Substitutions in a minibinder against a late embryogenesis abundant protein

The target is a late embryogenesis abundant protein from Cytophagales, or possibly one domain of it: MIKGRHIVYGAGALATLYGVSYFLKLSRFSQELETVTKASIHKVTLQGIELQVDVTLKNPSGGSVRVKQPFVKMIYNDNTLASSQMQNVDIEVPKFSEVIMEPIKINIGFMTLATKVPALLKEYRDKGQISLLVKTITTINDKLPYTKTDNITLGSGKKA

The starting design is an 84-residue minibinder: SKEEKLEKALAAMRSALKRELKAIKAEIKNGNGHAHVHEEDDDGLEIHFDEDEEDENGSVLSAFSVFDRLMRAGFDAFEKVMNQ

The predicted pose of the binder on its target:
């Protein structure tokens, strides 16, 4: 609120004020970007499941934001179960708007579930659901790293 | 050895999953599910779920019910071998 209030005449003071103002603007827009993440089962095979992750990018700020196609990891108890493919594609999110991303597909193998995370099997049998972390990793405006971790649940939602 | 037991458990799991997937395929073929079956061979069976509006009464297979059945069938078989 009080930042940028220092008005000083002179080339050096103006350059400093511009640099601070630019940095605050860049930081503010990245802090205001929000993601809403939903996951659902898209496909089931003998090898495992394919999850569809739907990400909505929300930009409540007054400046347009460019977001690199996010890289998404699924994590259980510090074990990465699966990840999306990295893509070098930019998504423009205009000011005061939302963009729904192309669905992200993530595959989790049954053999991975059985062998690497036996606690996940126990959780599923005990609760009828499993809780996973979804880590979304991207870059804002080609410069600002962005990482968000969300908790999602696979299962009925109606627990014992 | 533990490695041999694990191998046997995984084989049992795969067999149980295959059997349950085929049962689910039959239910989809006989019912009015919104899931789609794609099959290139016995090991290439795929069940695809599109969004639908009618999952509330259980007459239509949902992605969760399929997931639940596969998890129970496969992991019960796995654990049975591991507990021998």
């Amino acid at each position: 609120m009080i930042k940028g209030r220092h008005i000083v005449y002179g080339a050096g003071a103006l350059a400093t004020l511009y640099g601070v103002s630019y940095f605050l603007k860049l930081s503010r827009f990245s802090q205001e970007l929000e993601t809403v993440t939903k996951a659902s089962i898209h496909k089931v095979t003998l090898q495992g499941i394919e999850l569809q992750v739907d990400v909505t990018l929300k930009n409540p700020s007054g400046g347009s934001v460019r977001v690199k196609q996010p890289f998404v990891k699924m994590i259980y108890n510090d074990n990465t179960l699966a990840s999306s493919q990295m893509q070098n594609v930019d998504i423009e999110v205009p000011k005061f708007s939302e963009v729904i991303m192309e669905p992200i597909k993530i595959n989790i193998g049954f053999m991975t579930l059985a062998t690497k995370v036996p606690a996940l099997l126990k959780e599923y049998r005990d609760k009828g659901q499993i809780s996973l972390l979804v880590k979304t990793i991207t870059t804002i405006n080609d410069k600002l790293p962005y990482t968000k971790t969300d908790n999602i649940t696979l299962g009925s939602g109606k627990k014992a | 050895s533990k490695e041999e037991k694990l191998e046997k458990a995984l084989a049992a799991m795969r067999s149980a999953l295959k059997r349950e997937l085929k049962a689910i395929k039959a239910e989809i073929k006989n019912g009015n599910g919104h899931a789609h079956v794609h099959e290139e061979d016995d090991d290439g069976l795929e069940i695809h779920f599109d969004e639908d509006e009618e999952d509330e009464n259980g007459s239509v297979l949902s992605a969760f019910s399929v997931f639940d059945r596969l998890m129970r069938a496969g992991f019960d078989a796995f654990e049975k071998v591991m507990n021998q």

The site spans a target strand and loop from Ile41 to Leu46, a helical face from Phe110 to Arg125, and the stretch around Gly155. The binder meets it with two helices and a strand. Structures and outcomes here are all computed, so no verdict rests on a measured affinity. Each trial modifies the best design so far, called the reference.

What do Ile47Val, Phe67Gly and Phe75Tyr do to the starting design? Predicted affinity is much lower. Originally, strand residue 47 pairs backbones with target Val44, while in the second helix Phe67 touches target Ile41 and Ile49, and Phe75 target Leu113, Ala114 and Leu121. The variant has no reliable pose, but deleting one ring and adding a hydroxyl to another plausibly suits these nonpolar patches poorly.

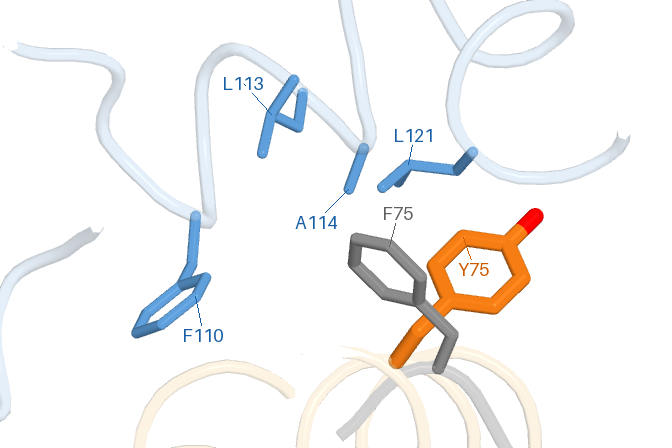
Phe75Tyr near target Phe110, Leu113, Ala114 and Leu121, with the old side chain gray, the new one orange and target residues blue. Here and below, any dashes link polar atoms that lie close in one sampled model; the discussion ignores those that don't recur across predictions.

How do Ala63Leu, Phe67Leu and Leu70Met fare in the second helix? They come out behind in the prediction. The old side chains cover target Ile41, Ile49, Val44 and Phe110, and the new placement is too uncertain to read. All three replacements are hydrophobic, so shape may matter here too.

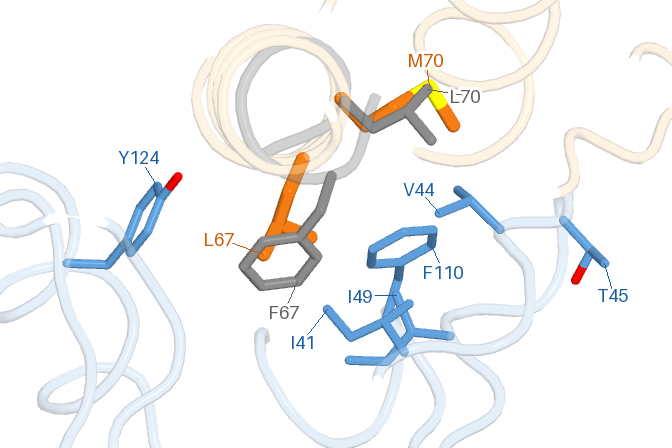
Phe67Leu and Leu70Met with target Ile41, Val44, Ile49 and Phe110.

What about Leu70Met with Glu20Thr and His34Phe? Predicted affinity is higher, and this becomes the reference. Met70 lies against target Val44 and Phe110, as leucine did, while positions 20 and 34 have no lasting target contact before or after. Flexible methionine may fit more comfortably, but the contacts do not explain the gain.

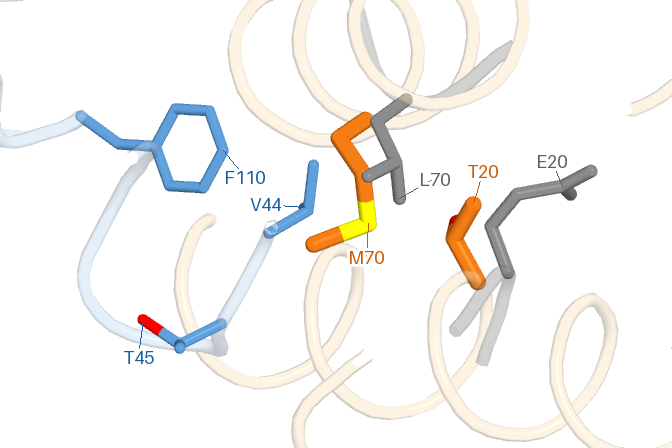
Leu70Met and Glu20Thr with target Val44, Thr45 and Phe110.

What happens with Leu10Asp, Leu17Ala and Glu46Phe? They are expected to hurt badly. In the first helix, Asp10 loses leucine's contact with target Met111, and Ala17 no longer reaches target Phe110. On the strand, Phe46 rests against target Lys43 and Thr45 but cannot make glutamate's salt bridge to that lysine. Lost hydrophobic cover and lost charge pairing could both contribute.

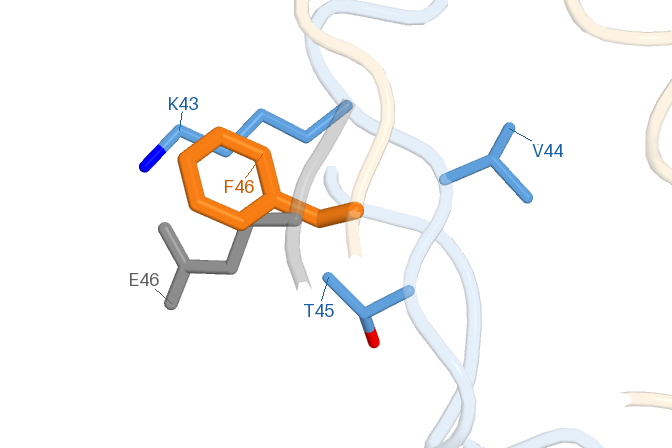
Glu46Phe beside target Lys43, Val44 and Thr45.

Where do Leu10Ile and Phe67Glu leave the design? Predicted affinity is lower, though Ile10 still touches target Met111. Phe67 sits among target Ile41, Ile49, Phe110, Leu113 and Ile130. Glu67 keeps the first two, reaches target Leu154 and hydrogen-bonds to the target's Gly155 backbone, which probably does not repay placing a charge in such greasy surroundings.

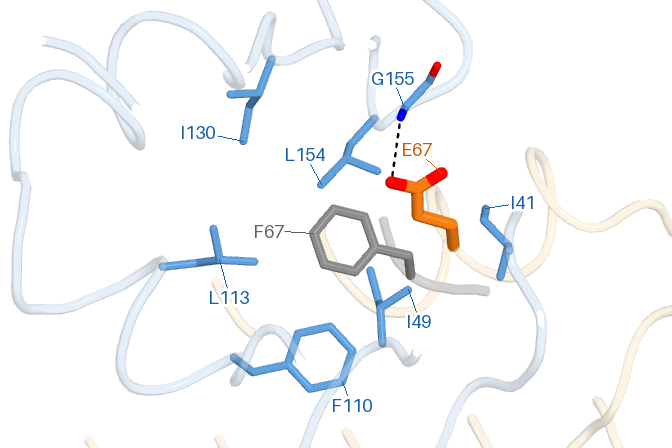
Phe67Glu among target Ile41, Ile49, Phe110, Leu113, Ile130, Leu154 and Gly155.

How does the binder respond to Glu46Met, Ile47Thr and Phe64Tyr? It comes out behind in the prediction, and its pose shifts. Met46 gives up the salt bridge to target Lys43, and residue 47 pairs with target His42 instead of Val44, suggesting that the strand slips out of register. Tyr64 retains phenylalanine's contacts with target Ile41, Leu154 and Gly155, but loses Tyr124.

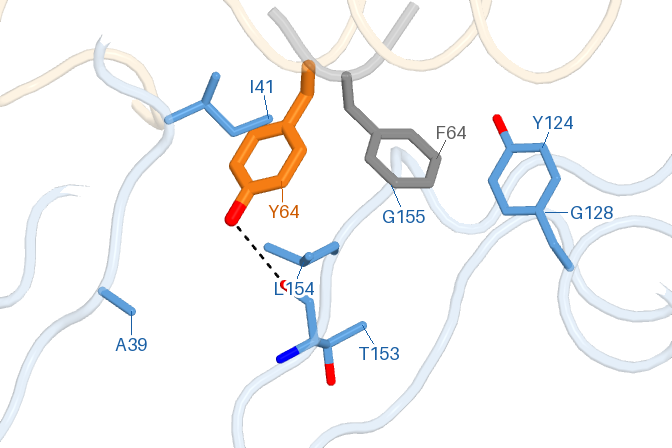
Phe64Tyr near target Ile41, Tyr124, Leu154 and Gly155.

What follows from Leu21Met, Arg72Lys and Glu79Arg? The set is expected to hurt. Met21, in the first helix, adds target Val44 to leucine's contacts with Thr45 and Leu46. Lys72 only grazes target Arg125, which arginine lay against despite their like charges. Neither residue at 79 has a stable contact, and no clear cause emerges.

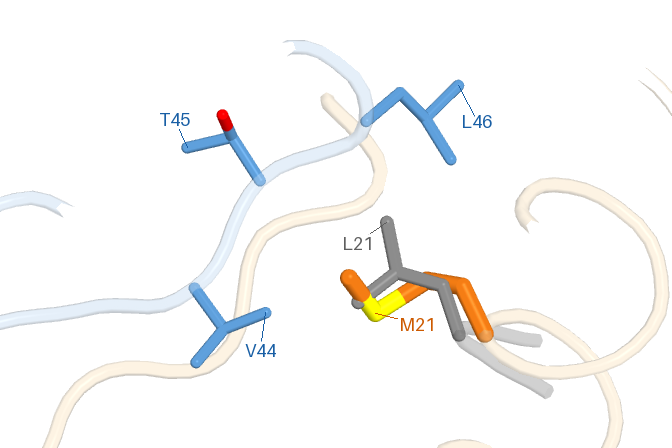
Leu21Met beside target Val44, Thr45 and Leu46.

Do the loop substitutions Glu51Lys and Glu53Asp matter? Predicted affinity is about the same, so the reference stays. Glu51 skims target Ser40, Lys51 skims Gln52 and Asp54 as well, and position 53 stays clear of the target. Such light contact may explain why a charge reversal is tolerated.

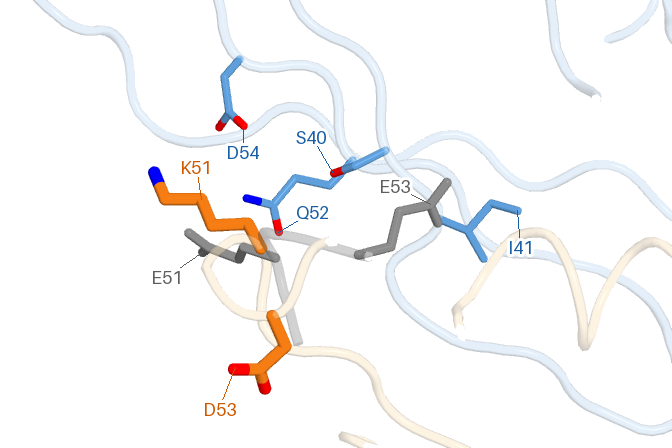
Glu51Lys and Glu53Asp near target Ser40, Gln52 and Asp54.

And Asn32Glu with Gly33Tyr, in another loop? The pair comes out ahead in the prediction and joins the reference. Neither position touches the target steadily, before or after. Elsewhere, binder Leu10 gains target Thr115 and Glu51 hydrogen-bonds to target Gln52, while other contacts fade. Any benefit is presumably indirect, perhaps through the loop's shape.

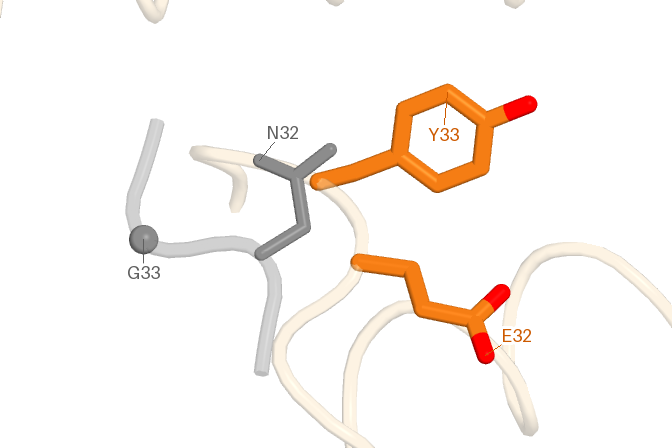
Asn32Glu and Gly33Tyr, with no target residue close enough to draw.

What is the effect of Leu17Gln and His48Tyr? The prediction is essentially unchanged, and neither is kept. Gln17 still meets target Phe110, so side-chain length may count for more than strict hydrophobicity there. On the strand, Tyr48 keeps histidine's contact with target Lys43 and adds His42, with no net benefit for the pair.

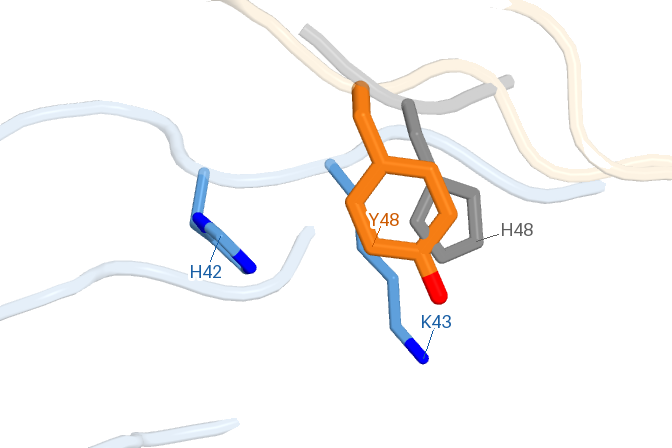
His48Tyr beside target His42 and Lys43.

How do Leu21Phe and Met71Glu compare with the reference? Predicted affinity is far lower. Phe21 keeps target Thr45 and Leu46 and adds Val44. In the second helix, Met71 lies against target Phe110, Leu113 and Tyr124, whereas Glu71 turns to Leu121 and forms a salt bridge with Arg125. That charge pair seems a poor trade for hydrophobic packing, though the bulkier Phe21 may share the blame.

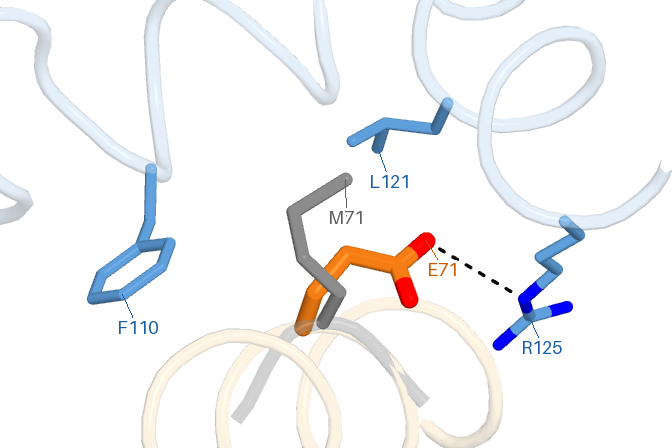
Met71Glu with target Phe110, Leu121 and Arg125, the old binder laid onto the new pose.

What comes of Leu45Asn, Asp68Gln and Arg72Lys? The design falls far behind in the prediction. Asn45 settles against target Leu46, which leucine only brushed, and Gln68 preserves aspartate's hydrogen bond to target Tyr124. Lys72 loses arginine's contact with target Ala160. These modest changes do not account well for so large a drop.

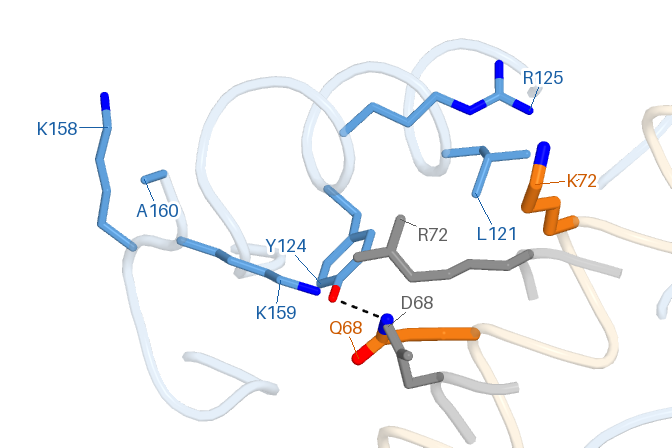
Asp68Gln and Arg72Lys near target Tyr124, Arg125 and Ala160.

Do Lys29Glu, His48Ile and Asp50Glu change anything? Predicted affinity holds about level, and the reference stands. Positions 29 and 50 remain without steady target contacts. Ile48 lies along target Lys43 as histidine did, suggesting that several side chains can rest on the lysine's hydrocarbon stem.

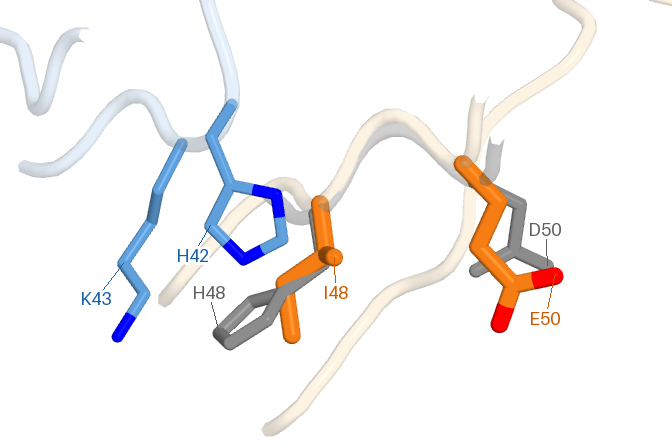
His48Ile and Asp50Glu with target His42 and Lys43.

What about two valines in the second helix, Ala63Val and Met70Val? They come out roughly even in the prediction and are not kept. Val63 touches target Ile41 as alanine did, and Val70 retains target Val44 and Phe110. Both spots appear to accept some variation in nonpolar size, although opposing effects could cancel.

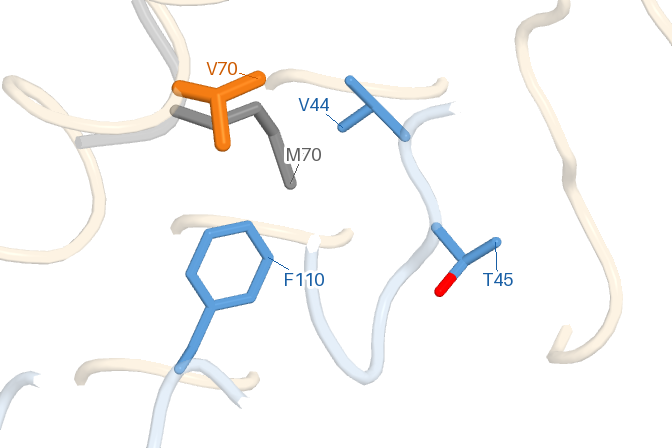
Met70Val beside target Val44, Thr45 and Phe110.

How does the design take Leu10Ile, Lys18Glu and Arg72Lys? This combination is expected to hurt severely. Ile10 keeps target Met111 but loses Thr115, Glu18 moves closer to target Leu46 than lysine was, and Lys72 again lets go of target Ala160. Leu10Ile and Arg72Lys have both appeared in earlier losing sets, which casts suspicion on them without isolating either.

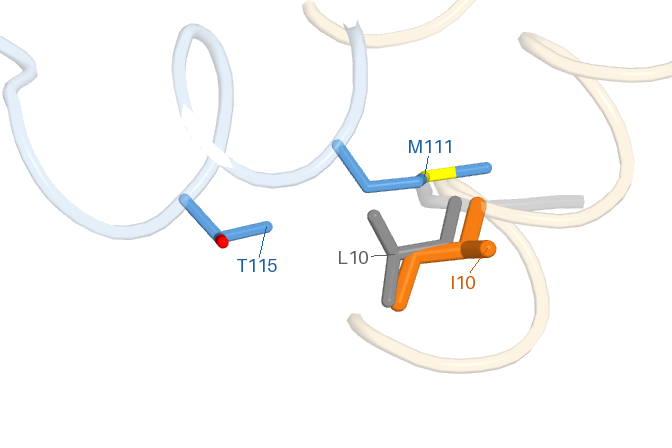
Leu10Ile beside target Met111 and Thr115.

What do Leu6Glu, His48Ile and Phe64His do together? They are expected to help, and all are kept. Glu6 rests against target Thr115, which leucine hardly reached, and Ile48 stays on target Lys43. His64 preserves phenylalanine's packing on target Leu154 and Gly155 and adds a hydrogen bond to the Gly155 backbone, while binder Asp68 gains one to the target's Ser156 backbone. A polar ring plausibly suits this exposed backbone, though the credit cannot be divided.

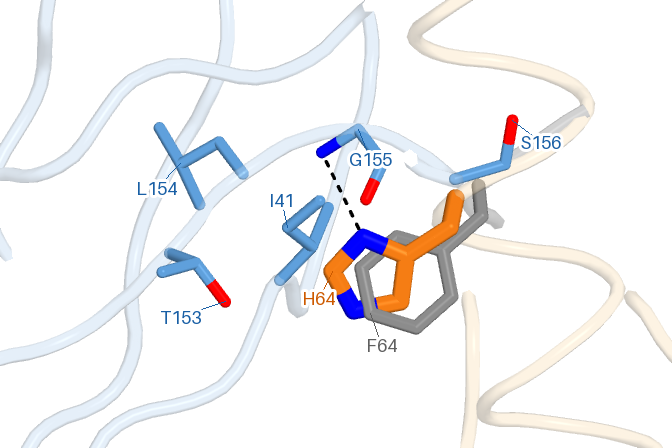
Phe64His near target Ile41, Leu154, Gly155 and Ser156.

That design is the best overall, with a confidently modelled interface and much higher predicted affinity than the start. It carries Leu6Glu, Glu20Thr, Asn32Glu, Gly33Tyr, His34Phe, His48Ile, Phe64His and Leu70Met.

Its sequence is: SKEEKEEKALAAMRSALKRTLKAIKAEIKNGEYFAHVHEEDDDGLEIIFDEDEEDENGSVLSAHSVFDRMMRAGFDAFEKVMNQ

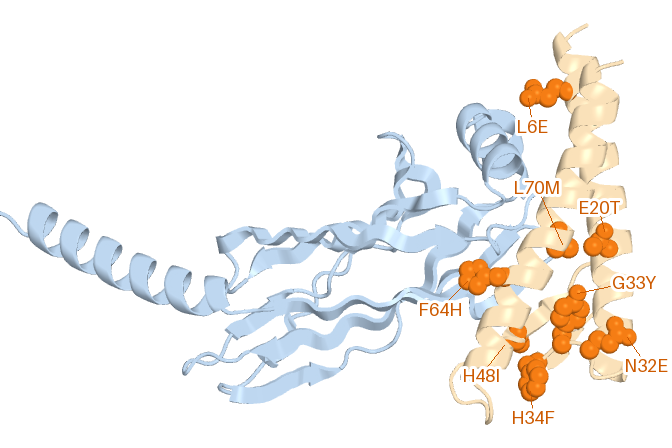
The final complex, with the target pale blue, the binder pale orange and side chains that differ from the start as orange spheres.

For this target, the predictions favor a hydrophobic center. Binder Phe67 covers target Ile41 and Ile49, a nonpolar residue at 70 spans target Val44 and Phe110, and Met71 and Phe75 cover the target's helical face around Leu113. From the first helix, Leu10 and Met13 meet target Met111, a reasonably long side chain at 17 reaches target Phe110, and Leu21 meets target Leu46. Binder Ile47 and Phe49 pair backbones with target Val44 and His42.

At the rim, the favored design is polar: Glu46 faces target Lys43, His64 and Asp68 hydrogen-bond to the target backbone at Gly155 and Ser156, Arg72 reaches the target's tail, and Asp76 and Glu79 pair with target Arg125. Position 48 looks tolerant, and loops away from the target are worth varying. Since substitutions always came in groups, the warnings are inferences, but the predictions argue against negative charge at 10, 67 or 71, removing the ring at 67, disturbing the strand pairing, and trading hydrophobic packing for a new polar contact.